Mutating a minibinder against a Daphnia phosphatase

Target, dual specificity protein phosphatase 23-like isoform X2 from Daphnia carinata (possibly one domain of it): MCSTTPKNFSWLEDGKIAALAFPDKREDLEFLANHGIRYLVTLTKELKPNTEEVPALIVVNICVDDYCTFTMEQVQQFIGICEKALEENQGVAVHCRAGIGRTGTLLACYLCLLVLTPQPVGTCLNS

Starting minibinder, 63 residues: NLKIYFDNMSPVELVEFFFELFEELQDKSEDEIKKALRELIPDEELFEEFFSKFIKVIKYVKQ

The site lay across the target's helical stretches M72 to E83 and G101 to L116, beside strands carrying S10, L12, E13 and A19 to A21. All structures and binding outcomes here were computed, not measured. The starting binder could not be placed confidently on the target. Each candidate was made from the best design so far and compared with it.

1. Under K3M and F18V, predicted binding was essentially unaffected. Neither the methionine in the binder's opening loop nor the valine in its first helix brought a reliable pose, and the mutations were dropped.

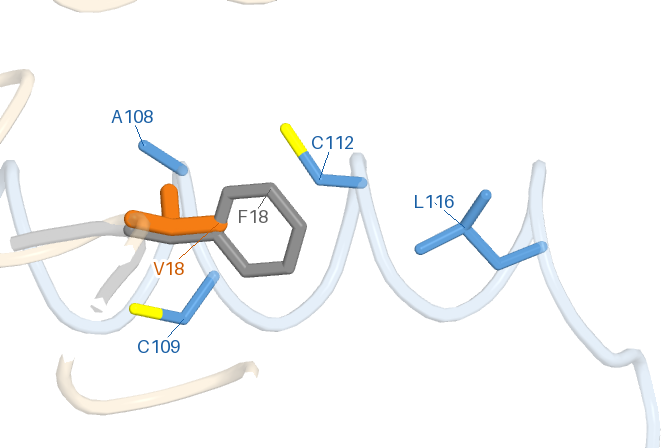
F18V beside target A108, C109, C112 and L116, with the old side chain gray, the new one orange and target residues blue. Here and below, any dashes link polar atoms that lie close in one sampled model; some don't hold up in repeat predictions, and the text doesn't count them.

2. The L14Y, F22P candidate was predicted to associate less readily and was discarded. Both positions lay in helix 1, which proline may have distorted, but the pose remained uncertain and the tyrosine could also have contributed.

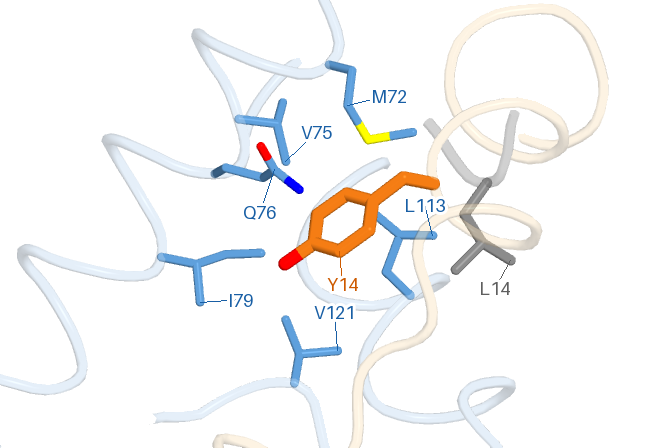
L14Y with target M72, V75, I79 and L113.

3. Checked in silico, K53E looked like a downgrade. It reversed a charge on helix 3, with no trustworthy contacts to explain the loss. The lysine stayed.

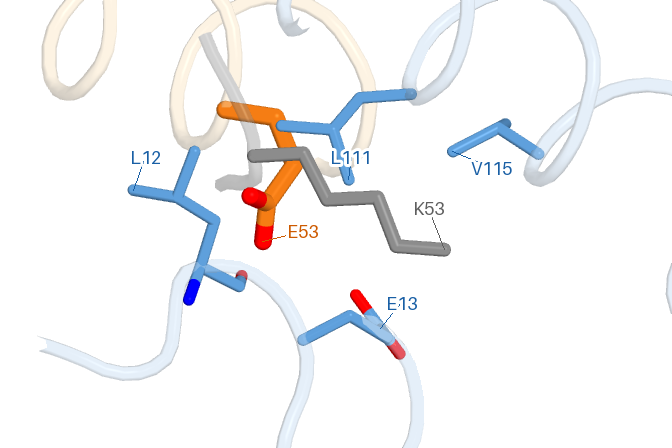
K53E with target L12, E13, L111 and V115.

4. The K3A mutant was classed as neutral for predicted affinity. Trimming this loop lysine left the placement unresolved, and the starting design remained the best so far.

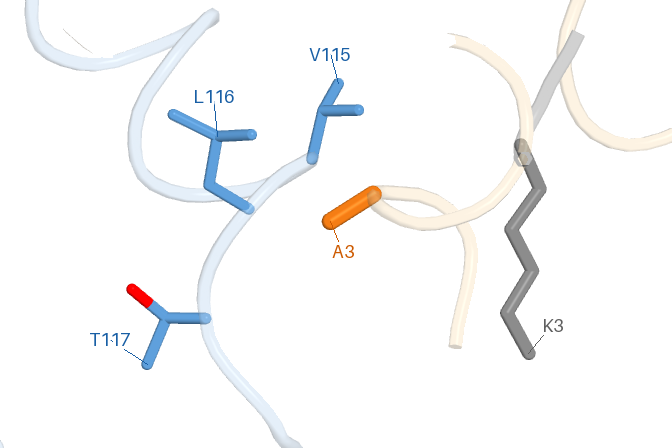
K3A near target V115, L116 and T117, with the old binder laid onto the new pose.

5. When E16Y and F19M were introduced, predicted binding tightened. Helix 1 now had a credible position, with Y16 against target T71 and M72, and M19 among target F70, V75, T105 and C109. Flexible methionine may have fitted this largely nonpolar patch better than a rigid ring, or losing the glutamate's charge may have helped. Both mutations were kept.

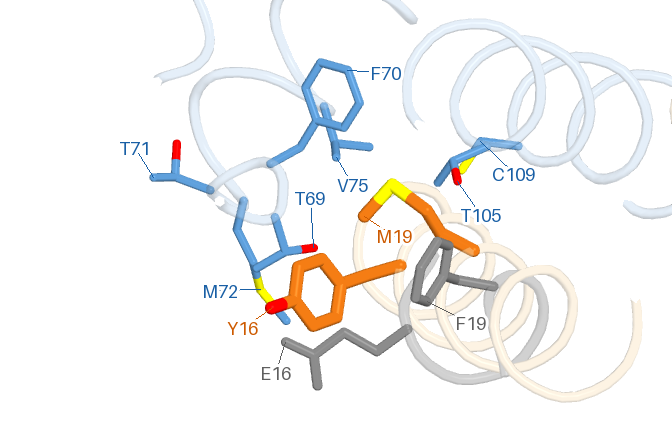
F19M and E16Y with target F70, T71, M72, V75, T105 and C109.

6. Under F22L and F50G, modelled binding hardly changed. Binder F22 had rested on target G104, T105 and A108, whereas leucine only grazed C109. In helix 3, glycine retained little of F50's contact with target C112 and V115. The binder's F18 also left target L116, and its M19 left V75. These losses did not explain the even outcome, and neither mutation was kept.

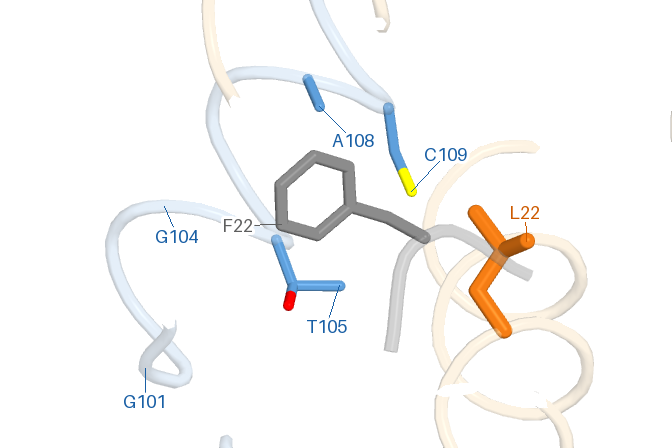
F22L with target G104, T105, A108 and C109.

7. The L2V, F18N candidate was predicted to associate about as readily as the best design so far. Loop position 2 made no stable contact either way. Binder F18 had touched target C112 and L116; asparagine held C112, gave up L116 and hydrogen-bonded to the A108 backbone. That bond may have offset the lost nonpolar surface, though contacts shifted elsewhere too. The pair was set aside.

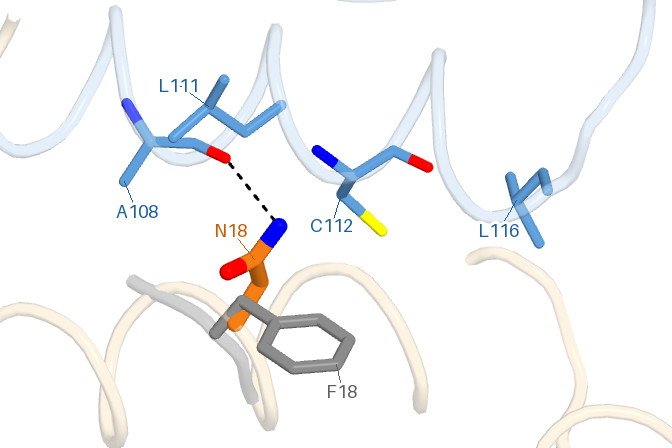
F18N with target A108, L111, C112 and L116.

8. Checked in silico, L2P with V12T looked like a wash. Position 2 again stayed clear of the target. Threonine, similar in shape to valine, preserved the contacts with target M72 and Q76 and added V75, which binder M19 lost. Neither mutation went forward.

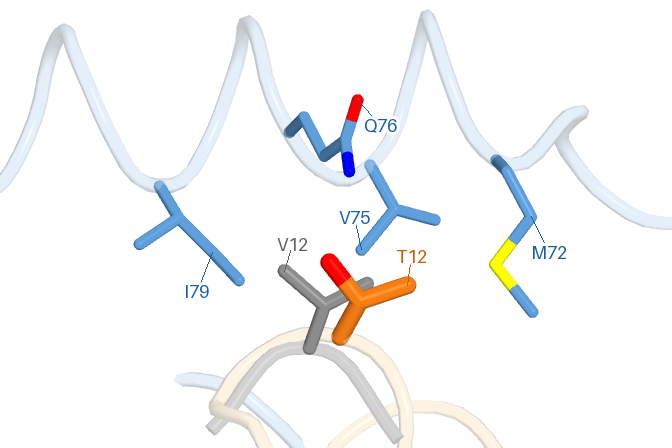
V12T with target M72, V75, Q76 and I79.

9. The Y16Q mutant was classed as neutral for predicted affinity. Tyrosine had lain against target T71 and M72, while glutamine only brushed M72, and binder M19 slipped off V75. The ring therefore seemed dispensable, but with no gain it stayed.

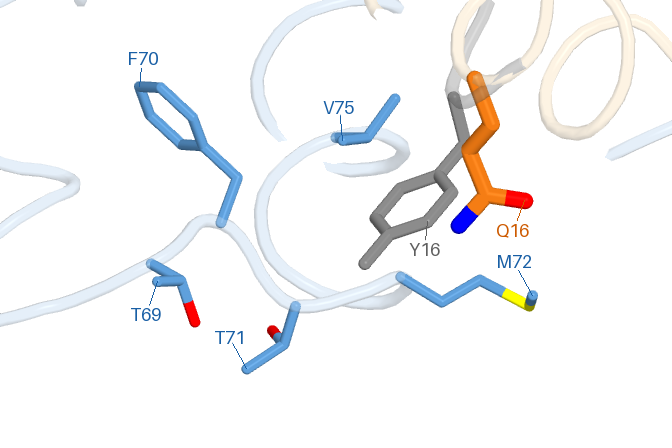
Y16Q with target T71, M72 and V75.

10. With V12I introduced, predicted binding held steady. The larger side chain met the same target residues, M72 and Q76, while binder V15 lost target L113. Position 12 appeared tolerant of modest changes in size or polarity, and valine was retained.

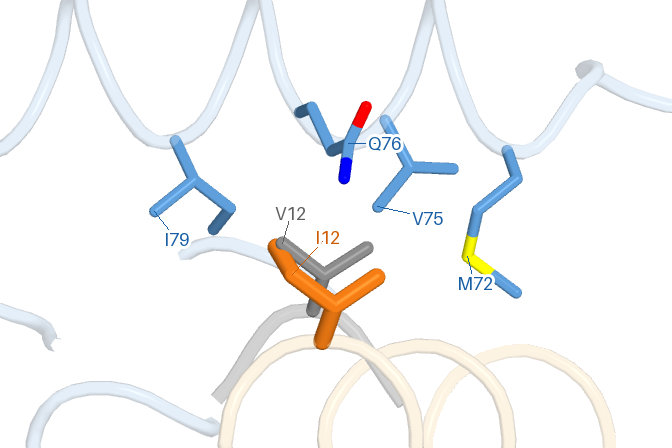
V12I with target M72, V75, Q76 and I79.

11. Under F18I, predicted binding was far better. Where phenylalanine had reached target C112 and L116, isoleucine also engaged A108, C109 and L113. Around it, binder F17 gained target L116, F54 gained C112, and V15 exchanged I79 and C109 for M72. Isoleucine probably nestled against this helix better than the flat ring, while offering more nonpolar surface than asparagine. Valine had shown no benefit, but had been tried before there was a dependable pose. F18I was carried forward.

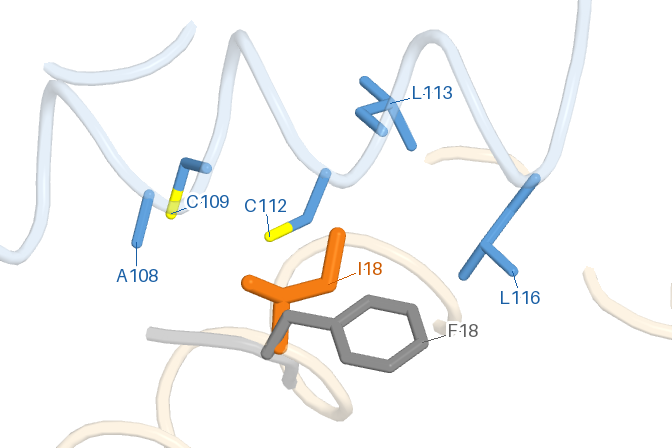
F18I with target A108, C109, C112, L113 and L116.

12. The F6A, L14M candidate was predicted to associate less readily. Alanine in the binder's loop still touched target L116, and methionine kept L113 and L116 but lost T117. Binder F17 and I18 both came off target L116. Despite gains for binder V12 and V15, thinner coverage of that leucine was a plausible cause, attributable to either mutation. Both were rejected.

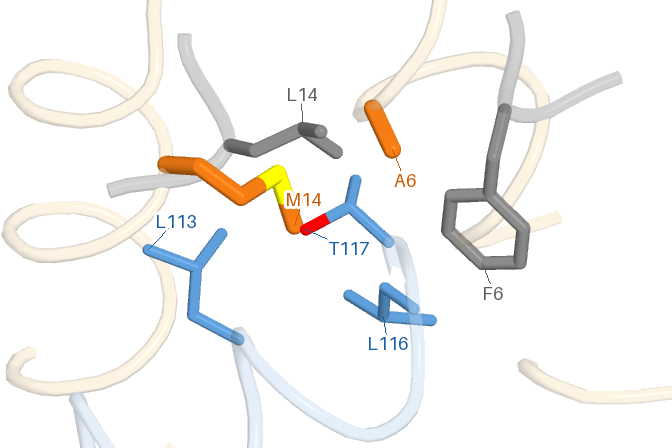
L14M and F6A with target L113, L116 and T117.

13. Checked in silico, F22L with Q26R looked like a severe downgrade. Binder F22 had covered target G104, T105 and A108, with Q26 just reaching G101; afterwards the pose was no longer reliable. F22L had been tolerated in candidate 6, so the bulky, charged arginine was suspect, although the ring might have mattered more in this newer background. The pair was discarded.

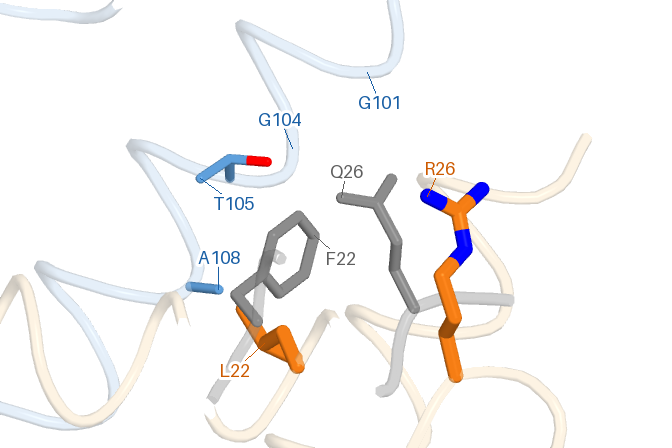
F22L and Q26R with target G101, G104, T105 and A108.

14. The Y16Q, E49Q mutant was classed as enhancing predicted affinity. Position 16 still touched target M72 and position 49, in helix 3, still touched V115, while binder V15 regained C109. So small a change in contacts explained little. Y16Q alone had been neutral in an earlier background, hinting that removing a charge beside nonpolar V115 helped, but E49Q was never tested alone. Both were kept.

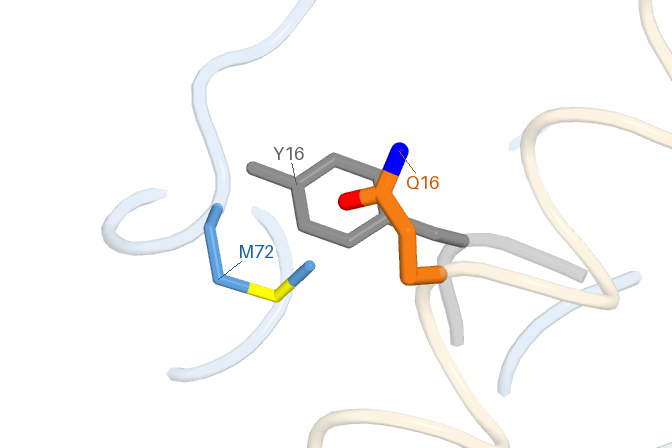
Y16Q with target M72.

15. When F22I and Y60H were introduced, predicted binding loosened sharply and the binder could no longer be placed with confidence. Binder Y60, on helix 3, had hydrogen-bonded to the backbone of target N8 and L20 while lying against S10 and A19. The shorter histidine probably could not reproduce that arrangement, and isoleucine may have covered target G104, T105 and A108 less well than F22. The two effects could not be separated, and both mutations were dropped.

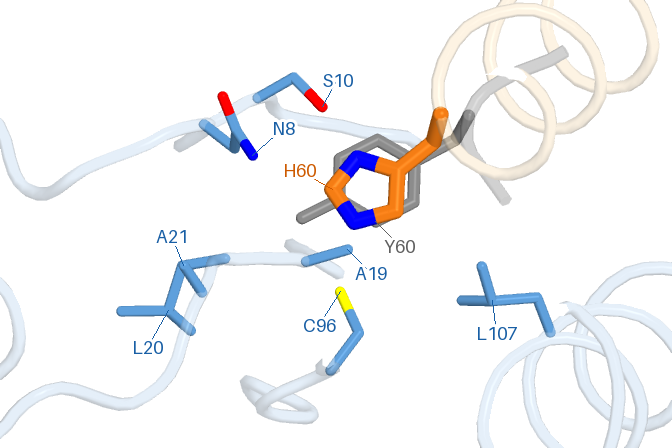
Y60H with target N8, S10, A19 and L20.

16. Under P11R and V15I, predicted binding was better. Proline in helix 1 had touched target T123 and C124; arginine instead formed a salt bridge with E83. Isoleucine kept valine's contacts with target M72, V75 and L113, and traded C109 for I79. The charge pair, the fuller hydrophobic side chain or both could have supplied the gain, and both were kept.

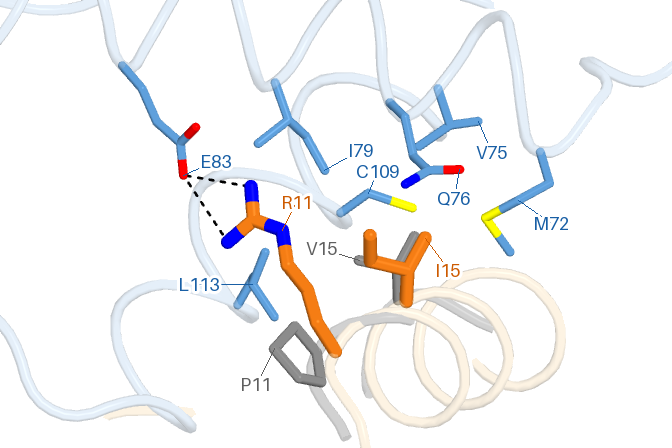
V15I and P11R with target M72, V75, I79, E83 and L113.

That candidate was the best overall, with a confidently modelled interface and far better predicted binding than the start. It carried P11R, V15I, E16Q, F18I, F19M and E49Q.

Final sequence: NLKIYFDNMSRVELIQFIMELFEELQDKSEDEIKKALRELIPDEELFEQFFSKFIKVIKYVKQ

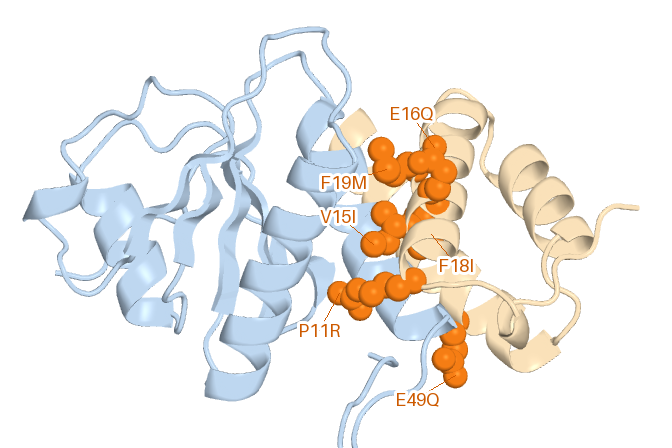
The final complex, target pale blue and binder pale orange, with side chains that differ from the start as orange spheres.

What the predictions favored for this target was a nonpolar helical face with polar contacts at its edges. The clearest preference was for isoleucine at binder position 18, against target A108, C109, C112, L113 and L116. Beside it, aliphatic I15 and flexible M19 covered the area around target V75, and aromatic F22 lay over G104, T105 and A108. Binder F6, L14, F17, L46 and F50 surrounded target L116, while F54 met C112 and V57 met G104, L107 and A108.

At the edges, the favored design had uncharged glutamines at 16 and 49, tyrosine at 60 bonding to the target backbone, and binder K56 bonding to the backbone of target L12. Positive side chains at binder 11 and 53 paired with target E83 and E13, respectively, the latter a likely reason why K53E fared badly. Binder positions 2, 3 and 12 offered no gain.

The predictions argued against a negative charge at binder 53 and, less certainly because the mutations came in pairs, against proline in the middle of helix 1, thinning the cover over target L116, or replacing binder F22 together with Q26 or Y60.